The target is a ParB/Srx family N-terminal domain-containing protein from Enterobacteriaceae. Its site is an alanine-rich helical surface beside a second helix that offers both hydrophobic and acidic side chains.

Target sequence: KAKAPKKASSKKITKAQEAALKIALEAAAVEYVPLSDLVKSPLNVRSIPYSVDSVRGLADSIETLGLLQNPIVHTLADGQSGVAAGGRRLTALQLLAQEGRLAADHTVMVKRVSDDIAALASVAE

Starting minibinder, 82 residues: SSPEDFIRKVMENPELLREAVREYEEKEPETAEEMEKILDKVLSKYGFDLKKVIKNMSENQKKMFLAILVIAIFRAARALQQ

Structure prediction before any mutation:
Amino acid sequence: KAKAPKKASSKKITKAQEAALKIALEAAAVEYVPLSDLVKSPLNVRSIPYSVDSVRGLADSIETLGLLQNPIVHTLADGQSGVAAGGRRLTALQLLAQEGRLAADHTVMVKRVSDDIAALASVAE
Amino acid sequence: SSPEDFIRKVMENPELLREAVREYEEKEPETAEEMEKILDKVLSKYGFDLKKVIKNMSENQKKMFLAILVIAIFRAARALQQ
């Protein structure tokens, strides 16, 4: 069980929000979701510079060691699972599937939360 | 009434929201039990019965609800400031 970070280095959320997020994530349901049902959440609006080498390195690590942290998802209006935290991990998994190194229907262990918790998690990441 | 209706009605009370934020920030609760105690104290002053709403919830459902309620309160209280 991974420890949630006590604070984001930039202090993006308050102590009250951190405590509430920690409790929510400890209580969150663990689910297995097909990779094909996972998409980037609209709540995750941060643009992270794409580094082919960085994502490829993460993909190789996941293939060797497995996914060590569960992405945080919420249910979108169309029924898909939106990844609010763990977007780079999602991209890495998609790369593995695209390259045939992971089954397209591979199931991913995620934590499912409400929209409000997902929004908070996306900011805290 | 339903948990969603409970939250909605709580959010309609600006003074409740301000008091809840002050109490929460002063006491800095870290456990669901501490959160419940603070929220129940403040909510009861405004006629809300938190214990009744969470009575039949499992421990994980209670934790999730309390977290959602805290987050909603802080969001709504911030929106009252200009």
């Amino acid at each position: 069980k991974a420890k949630a970070p006590k604070k984001a280095s930039s202090k993006k959320i308050t102590k009250a929000q951190e405590a509430a997020l920690k409790i929510a994530l400890e209580a969150a349901a663990v689910e297995y979701v097909p990779l094909s049902d996972l998409v980037k959440s609209p709540l995750n609006v941060r643009s992270i510079p794409y580094s082919v080498d960085s994502v490829r390195g993460l993909a190789d690590s996941i293939e060797t060691l497995g996914l060590l942290q569960n992405p945080i998802v919420h249910t979108l209006a169309d029924g898909q699972s939106g990844v609010a935290a763990g977007g780079r991990r999602l991209t890495a998994l998609q790369l593995l599937a695209q390259e045939g190194r992971l089954a397209a229907d591979h199931t991913v262990m995620v934590k499912r939360v409400s929209d409000d918790i997902a929004a908070l998690a996306s900011v805290a990441e | 009434s339903s948990p969603e209706d409970f939250i909605r009605k709580v959010m309609e009370n600006p003074e409740l929201l301000r008091e809840a934020v002050r109490e929460y920030e002063e006491k800095e609760p870290e456990t669901a039990e501490e959160m419940e105690k603070i929220l129940d104290k403040v909510l009861s002053k405004y006629g809300f019965d938190l214990k009744k709403v969470i009575k039949n919830m499992s421990e994980n459902q209670k934790k999730m609800f309390l977290a959602i309620l805290v987050i909603a309160i802080f969001r709504a209280a911030r929106a009252l400031q200009q």

All structures and outcomes here are computed, and none is measured.

The starting binder relies mainly on helix 5, where Lys63, Met64, Ala67, Val70, Ile71 and Phe74 lie along the target between Ala16 and Ala28. Substitutions always refer to the binder, and each variant is built on the running best, initially the starting design.

Could you tell me whether M35A/R75M improves the predicted affinity of this binder for the target?

Prediction: No, affinity drops sharply, and no reliable bound arrangement emerges. Binder Met35 normally rests on target Ala19 and Ile23, while binder Arg75 forms a salt bridge with target Asp116. Shrinking the first or neutralizing the second could be responsible.

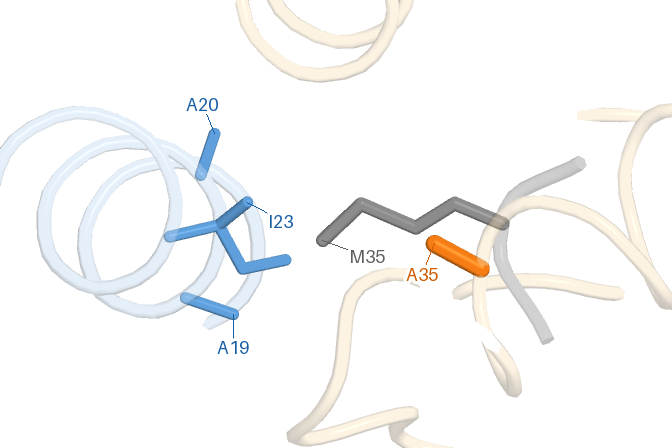
M35A is shown near target Ala19, Ala20 and Ile23, with the old side chain gray, the new one orange and target residues blue. Each close-up shows one of several predicted models, with close polar atoms joined by dashes; some don't hold up in repeat predictions, and the text doesn't count them.

Does A32F/A67D strengthen predicted binding to the target?

Prediction: No, binding gets much weaker, and the binder's placement becomes uncertain. In the running best, binder Ala32 grazes target Ile23, and binder Ala67 sits against target Ala20 and Ala24. Burying a charge there is probably costly, though the bulky phenylalanine may also interfere.

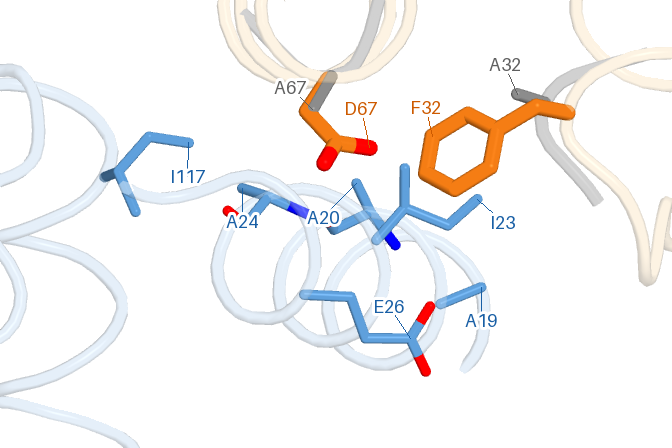
A32F and A67D are laid onto the earlier pose near target Ala20, Ile23 and Ala24.

Is the P3E/I68Q variant better, worse, or the same as the running best for modelled binding?

Prediction: Better, so both substitutions are carried forward. Binder Ile68 packs against target Ile117, whereas Gln68 lightly touches target Ser114 and Asp116, and binder Met64 gains target Val113. An amide may suit this polar edge. Binder position 3 makes no lasting contact either way, but its contribution cannot be separated.

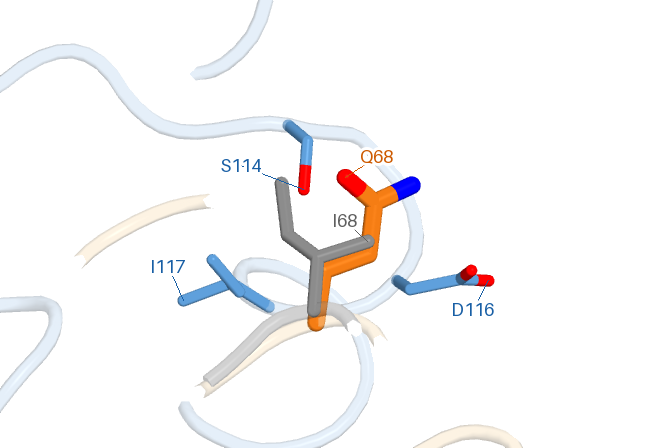
I68Q is shown with target Ser114, Asp116 and Ile117.

Could you tell me whether K63Q improves the computed affinity?

Prediction: No, affinity drops. Binder Lys63 lies across target Ile23 and Ala27, but glutamine keeps only Ile23, and binder Met64 loses target Val113. Lysine's longer hydrocarbon stem may provide useful packing.

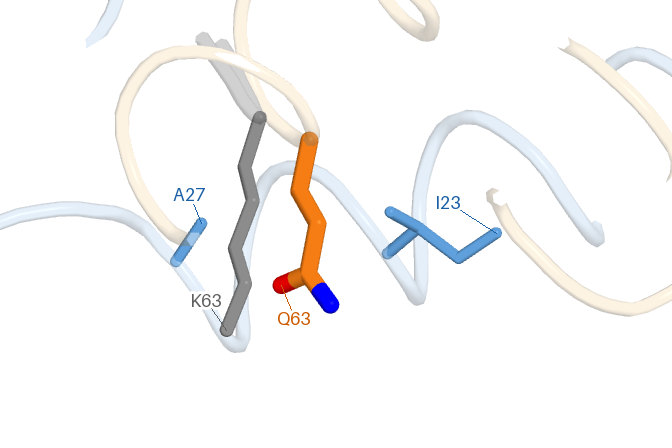
K63Q is shown with target Ile23 and Ala27.

Does K63M strengthen modelled binding?

Prediction: No, binding gets weaker. Methionine keeps both target Ile23 and Ala27, although binder Met64 again loses target Val113. Local packing alone therefore does not explain the preference for lysine, whose charge, missing from both replacements, may matter.

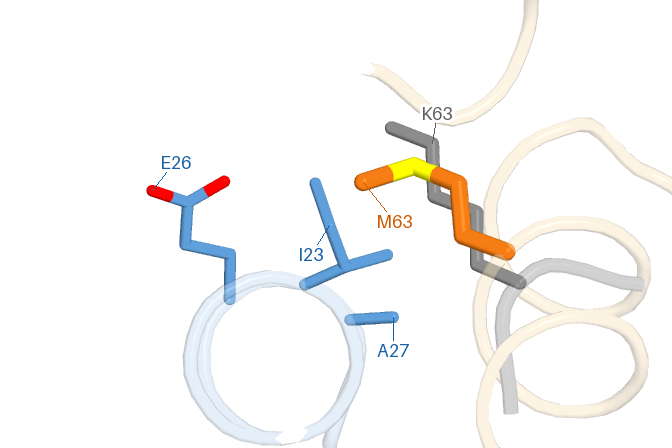
K63M is shown with target Ile23, Glu26 and Ala27.

Is the T31V variant better, worse, or the same as the running best for predicted binding?

Prediction: Far worse, with no dependable pose. Binder Thr31 only brushes target Ile23, so contacts do not explain the loss. Valine replaces a hydroxyl with a methyl, and that hydroxyl may support the binder's loop.

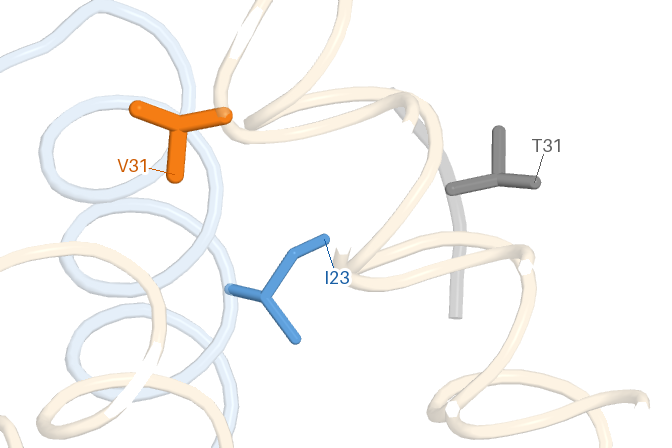
T31V is laid onto the earlier pose beside target Ile23.

Can you say whether E30R/M64T improves the expected affinity?

Prediction: No, affinity drops. Binder Met64 covers target Ala24, Ala27, Ala28 and Val113, while the shorter threonine merely skims target Ala27 and Ile117. Binder position 30 grazes target Ile23 before and after. Lost packing plausibly outweighs the new contacts of binder Gln68 with target Ser114 and Ile117, though neither substitution is tested alone.

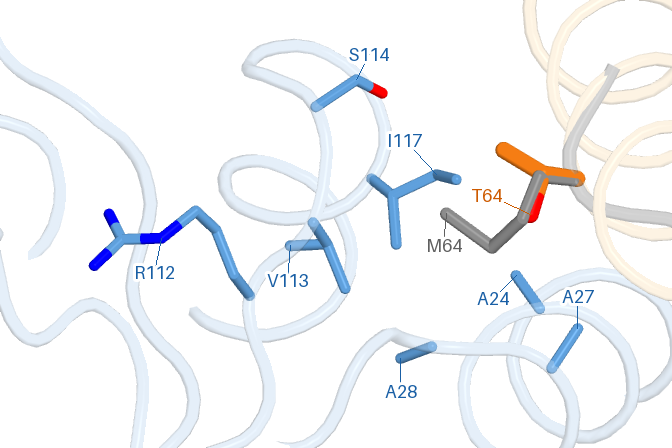
M64T is shown with target Ala24, Ala27, Ala28, Val113 and Ile117.

Does E30Q/A67V strengthen computed binding?

Prediction: No, binding gets weaker. Binder Val67 keeps target Ala20 and Ala24 and adds Ile23 and Ile117. However, binder Met35 loses target Ala19 and Ile23, and binder Val70 loses target Ala20. The larger side chain may prop the surfaces apart, although the lightly touching binder Gln30 could also contribute.

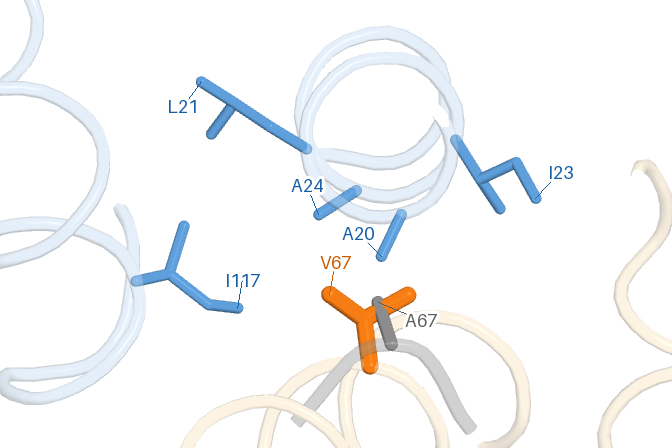
A67V is shown with target Ala20, Ile23, Ala24 and Ile117.

Is the Q68Y/R75S variant better, worse, or the same as the running best for modelled binding?

Prediction: Worse. Binder Tyr68 turns a light touch on target Asp116 into packing and a hydrogen bond, but binder Ser75 gives up the salt bridge to that residue. Binder Met64 also loses target Ala28 and Val113, suggesting that the helix seats less well.

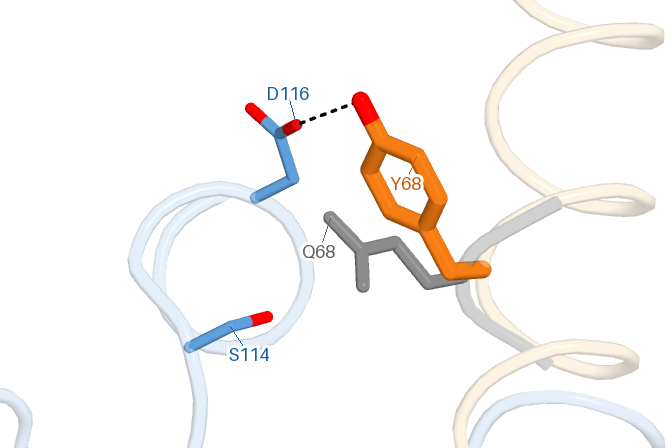
Q68Y is shown with target Ser114 and Asp116.

Could you tell me whether A67R/R75A improves the predicted affinity?

Prediction: No, affinity drops steeply, and the binder cannot be placed reliably. A long, charged arginine probably cannot fit where binder Ala67 meets target Ala20 and Ala24. R75A simultaneously removes the salt bridge to target Asp116, so the two effects are entangled.

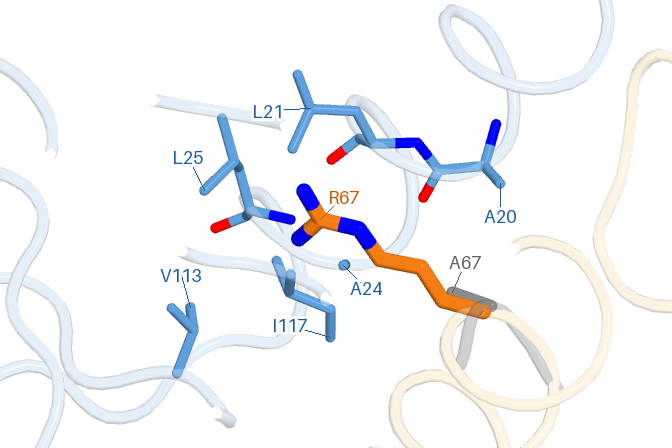
A67R is laid onto the earlier pose near target Ala20, Leu21, Ala24 and Ile117.

Does E30R/R75D strengthen modelled binding?

Prediction: No, binding stays about the same, and the running best is retained. Binder position 75 trades its salt bridge with target Asp116 for one with target Lys11 and a hydrogen bond to target Gln17. Binder Arg30 remains peripheral. Further hydrogen bonds to target Gln17 may offset packing lost by binder Met35, Met64 and Ile71.

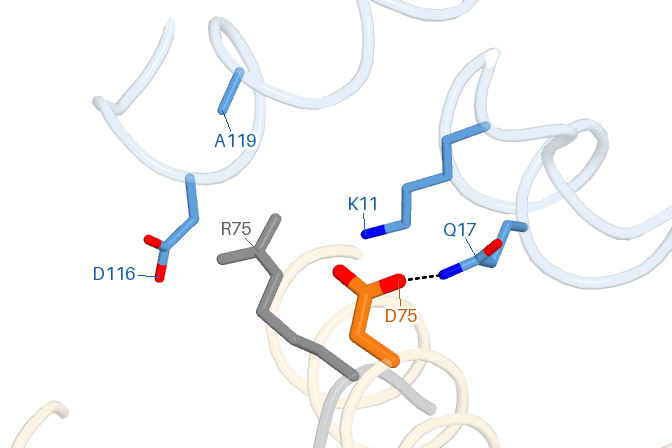
R75D is shown with target Lys11, Gln17 and Asp116.

Is the E30A/I71R variant better, worse, or the same as the running best for computed binding?

Prediction: Far worse, with no trustworthy bound structure. Binder Ile71 normally nestles among target Ala20, Ile117 and Leu120, whereas binder Glu30 only grazes target Ile23. Placing a charge in that hydrophobic patch is the likelier cause, though it is not isolated.

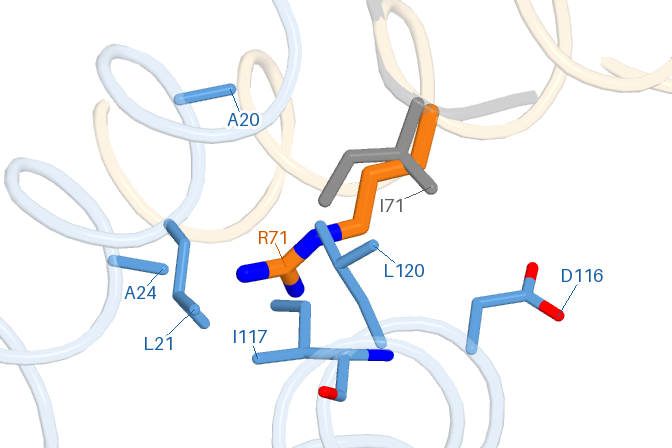
I71R is laid onto the earlier pose near target Ala20, Ile117 and Leu120.

Can you say whether A72S improves the expected affinity?

Prediction: Yes, affinity improves, and A72S is carried forward. Binder Ala72 has no lasting target contact, but serine forms a hydrogen bond with target Asp116. Binder Gln68 gains a hydrogen bond to target Ser114 and packing on target Ile117, and binder Ala67 reaches target Ile23. These gains apparently outweigh binder Lys63 losing target Ala27 and binder Met64 losing target Val113.

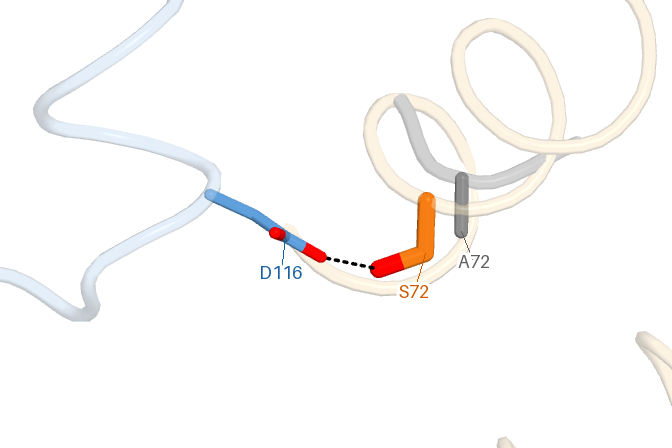
A72S is shown with target Asp116.

Does N60Q/R75A strengthen predicted binding?

Prediction: Yes, it strengthens binding, and both substitutions join the running best. Binder Gln60 keeps the packing on target Ala27 and adds a hydrogen bond to its backbone. Binder Ala75 loses the salt bridge and only skims target Asp116, while binder Ile71 gains packing on target Ile117. The bridge seems dispensable here, perhaps because binder Ser72 already partners that aspartate.

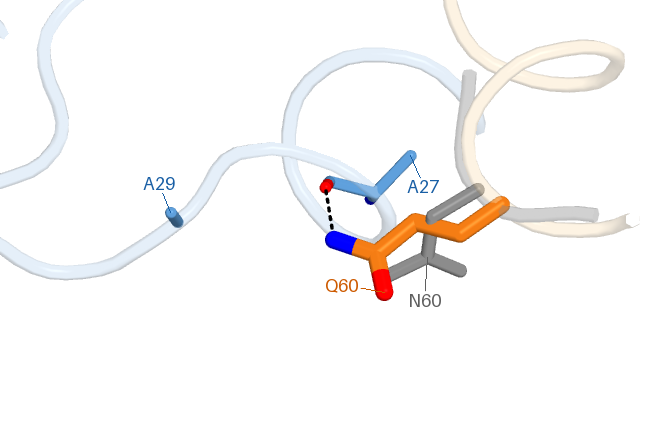
N60Q is shown with target Ala27 and Ala29.

Is the Q60N/A79K variant better, worse, or the same as the running best for modelled binding?

Prediction: About the same, so neither substitution is kept. Binder Asn60 preserves the packing and backbone hydrogen bond with target Ala27, and binder position 79 has no persistent contact before or after. Either amide seems adequate, which cautions against crediting the previous gain to glutamine alone.

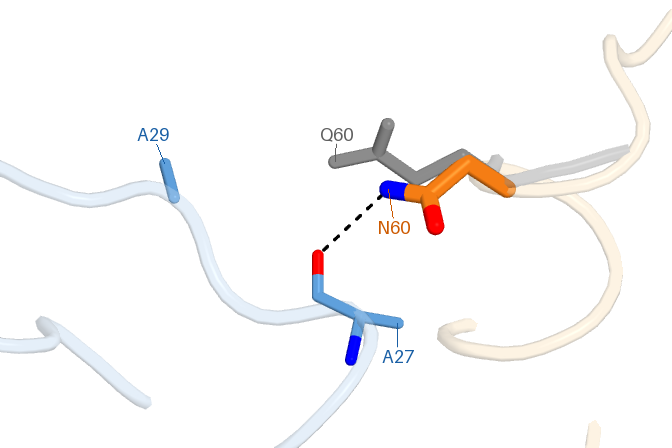
Q60N is shown with target Ala27 and Ala29.

Could you tell me whether Y24I/I71M improves the computed affinity?

Prediction: No, affinity drops greatly, and the bound arrangement becomes uncertain. In the running best, binder Tyr24 rests on target Ala16, and binder Ile71 meets target Ala20, Asp116, Ile117 and Leu120. Flexible methionine may fit that patch less well than branched isoleucine, or Y24I may disturb binder helix 2.

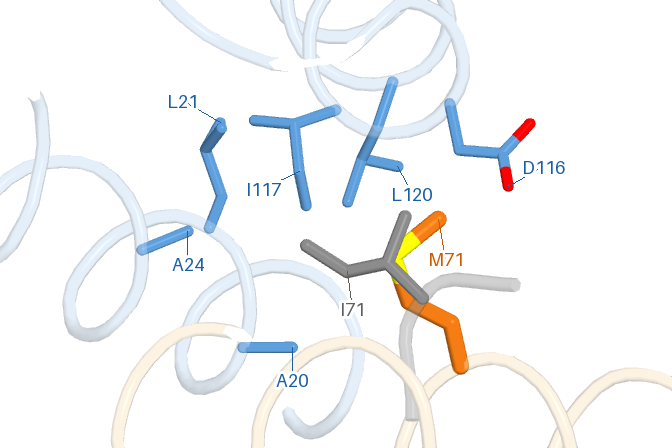
I71M is laid onto the earlier pose near target Ala20, Asp116, Ile117 and Leu120.

Does S2P/Y24L strengthen predicted binding?

Prediction: Yes, it strengthens binding, and both substitutions are kept. Binder Leu24 touches target Ala16 more lightly than tyrosine does, while binder Glu25 gains packing on target Thr14. The smaller side chain may let helix 2 settle differently. Binder position 2 makes no lasting target contact, but an indirect benefit from proline remains possible.

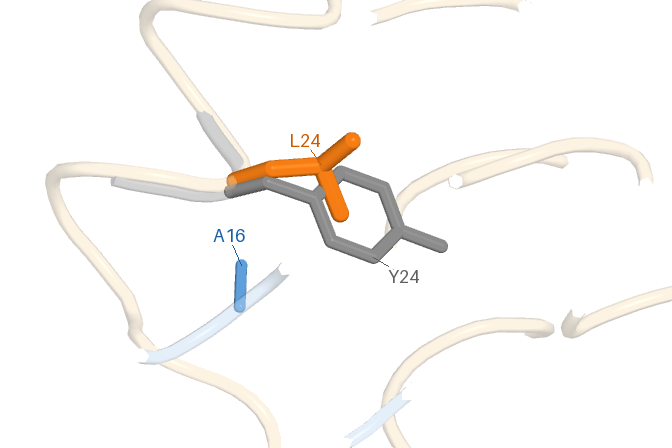
Y24L is shown with target Ala16.

The overall best design combines S2P/P3E/Y24L/N60Q/I68Q/A72S/R75A. It is predicted to bind far better than the starting design, and its interface is modelled with confidence.

Final sequence: SPEEDFIRKVMENPELLREAVRELEEKEPETAEEMEKILDKVLSKYGFDLKKVIKNMSEQQKKMFLAQLVISIFAAARALQQ

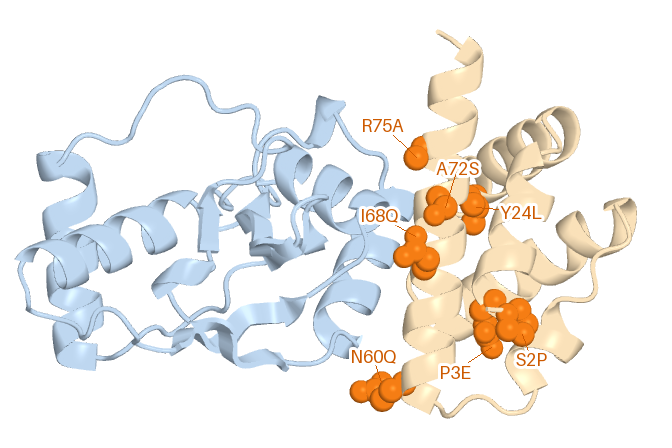
The whole final complex shows the target in pale blue and the binder in pale orange, with side chains that differ from the start as orange spheres.

The predictions favor a close-fitting, largely hydrophobic face on binder helix 5. They prefer a small Ala67 against target Ala20, Ile23 and Ala24, a long Met64 across target Ala24, Ala27 and Ala28, and a branched Ile71 among target Ala20, Ile117 and Leu120. Binder Val70, Phe74 and, from helix 3, Met35 extend this surface. These preferences are inferred from paired substitutions, and binder positions 70 and 74 are untested.

Around that core, the predictions favor neutral hydrogen-bonding groups: binder Ser72 facing target Asp116, which is supported by a single substitution, and binder Gln68 facing target Ser114. On the binder, they also favor keeping Lys63 and Thr31, accept leucine at 24 and either amide at 60, and do not require arginine at 75. They argue against bulk or charge at 67, arginine or methionine at 71, and shortening Met35 or Met64. Extra contacts at one position are not expected to guarantee a gain, particularly when neighbouring side chains lose their packing.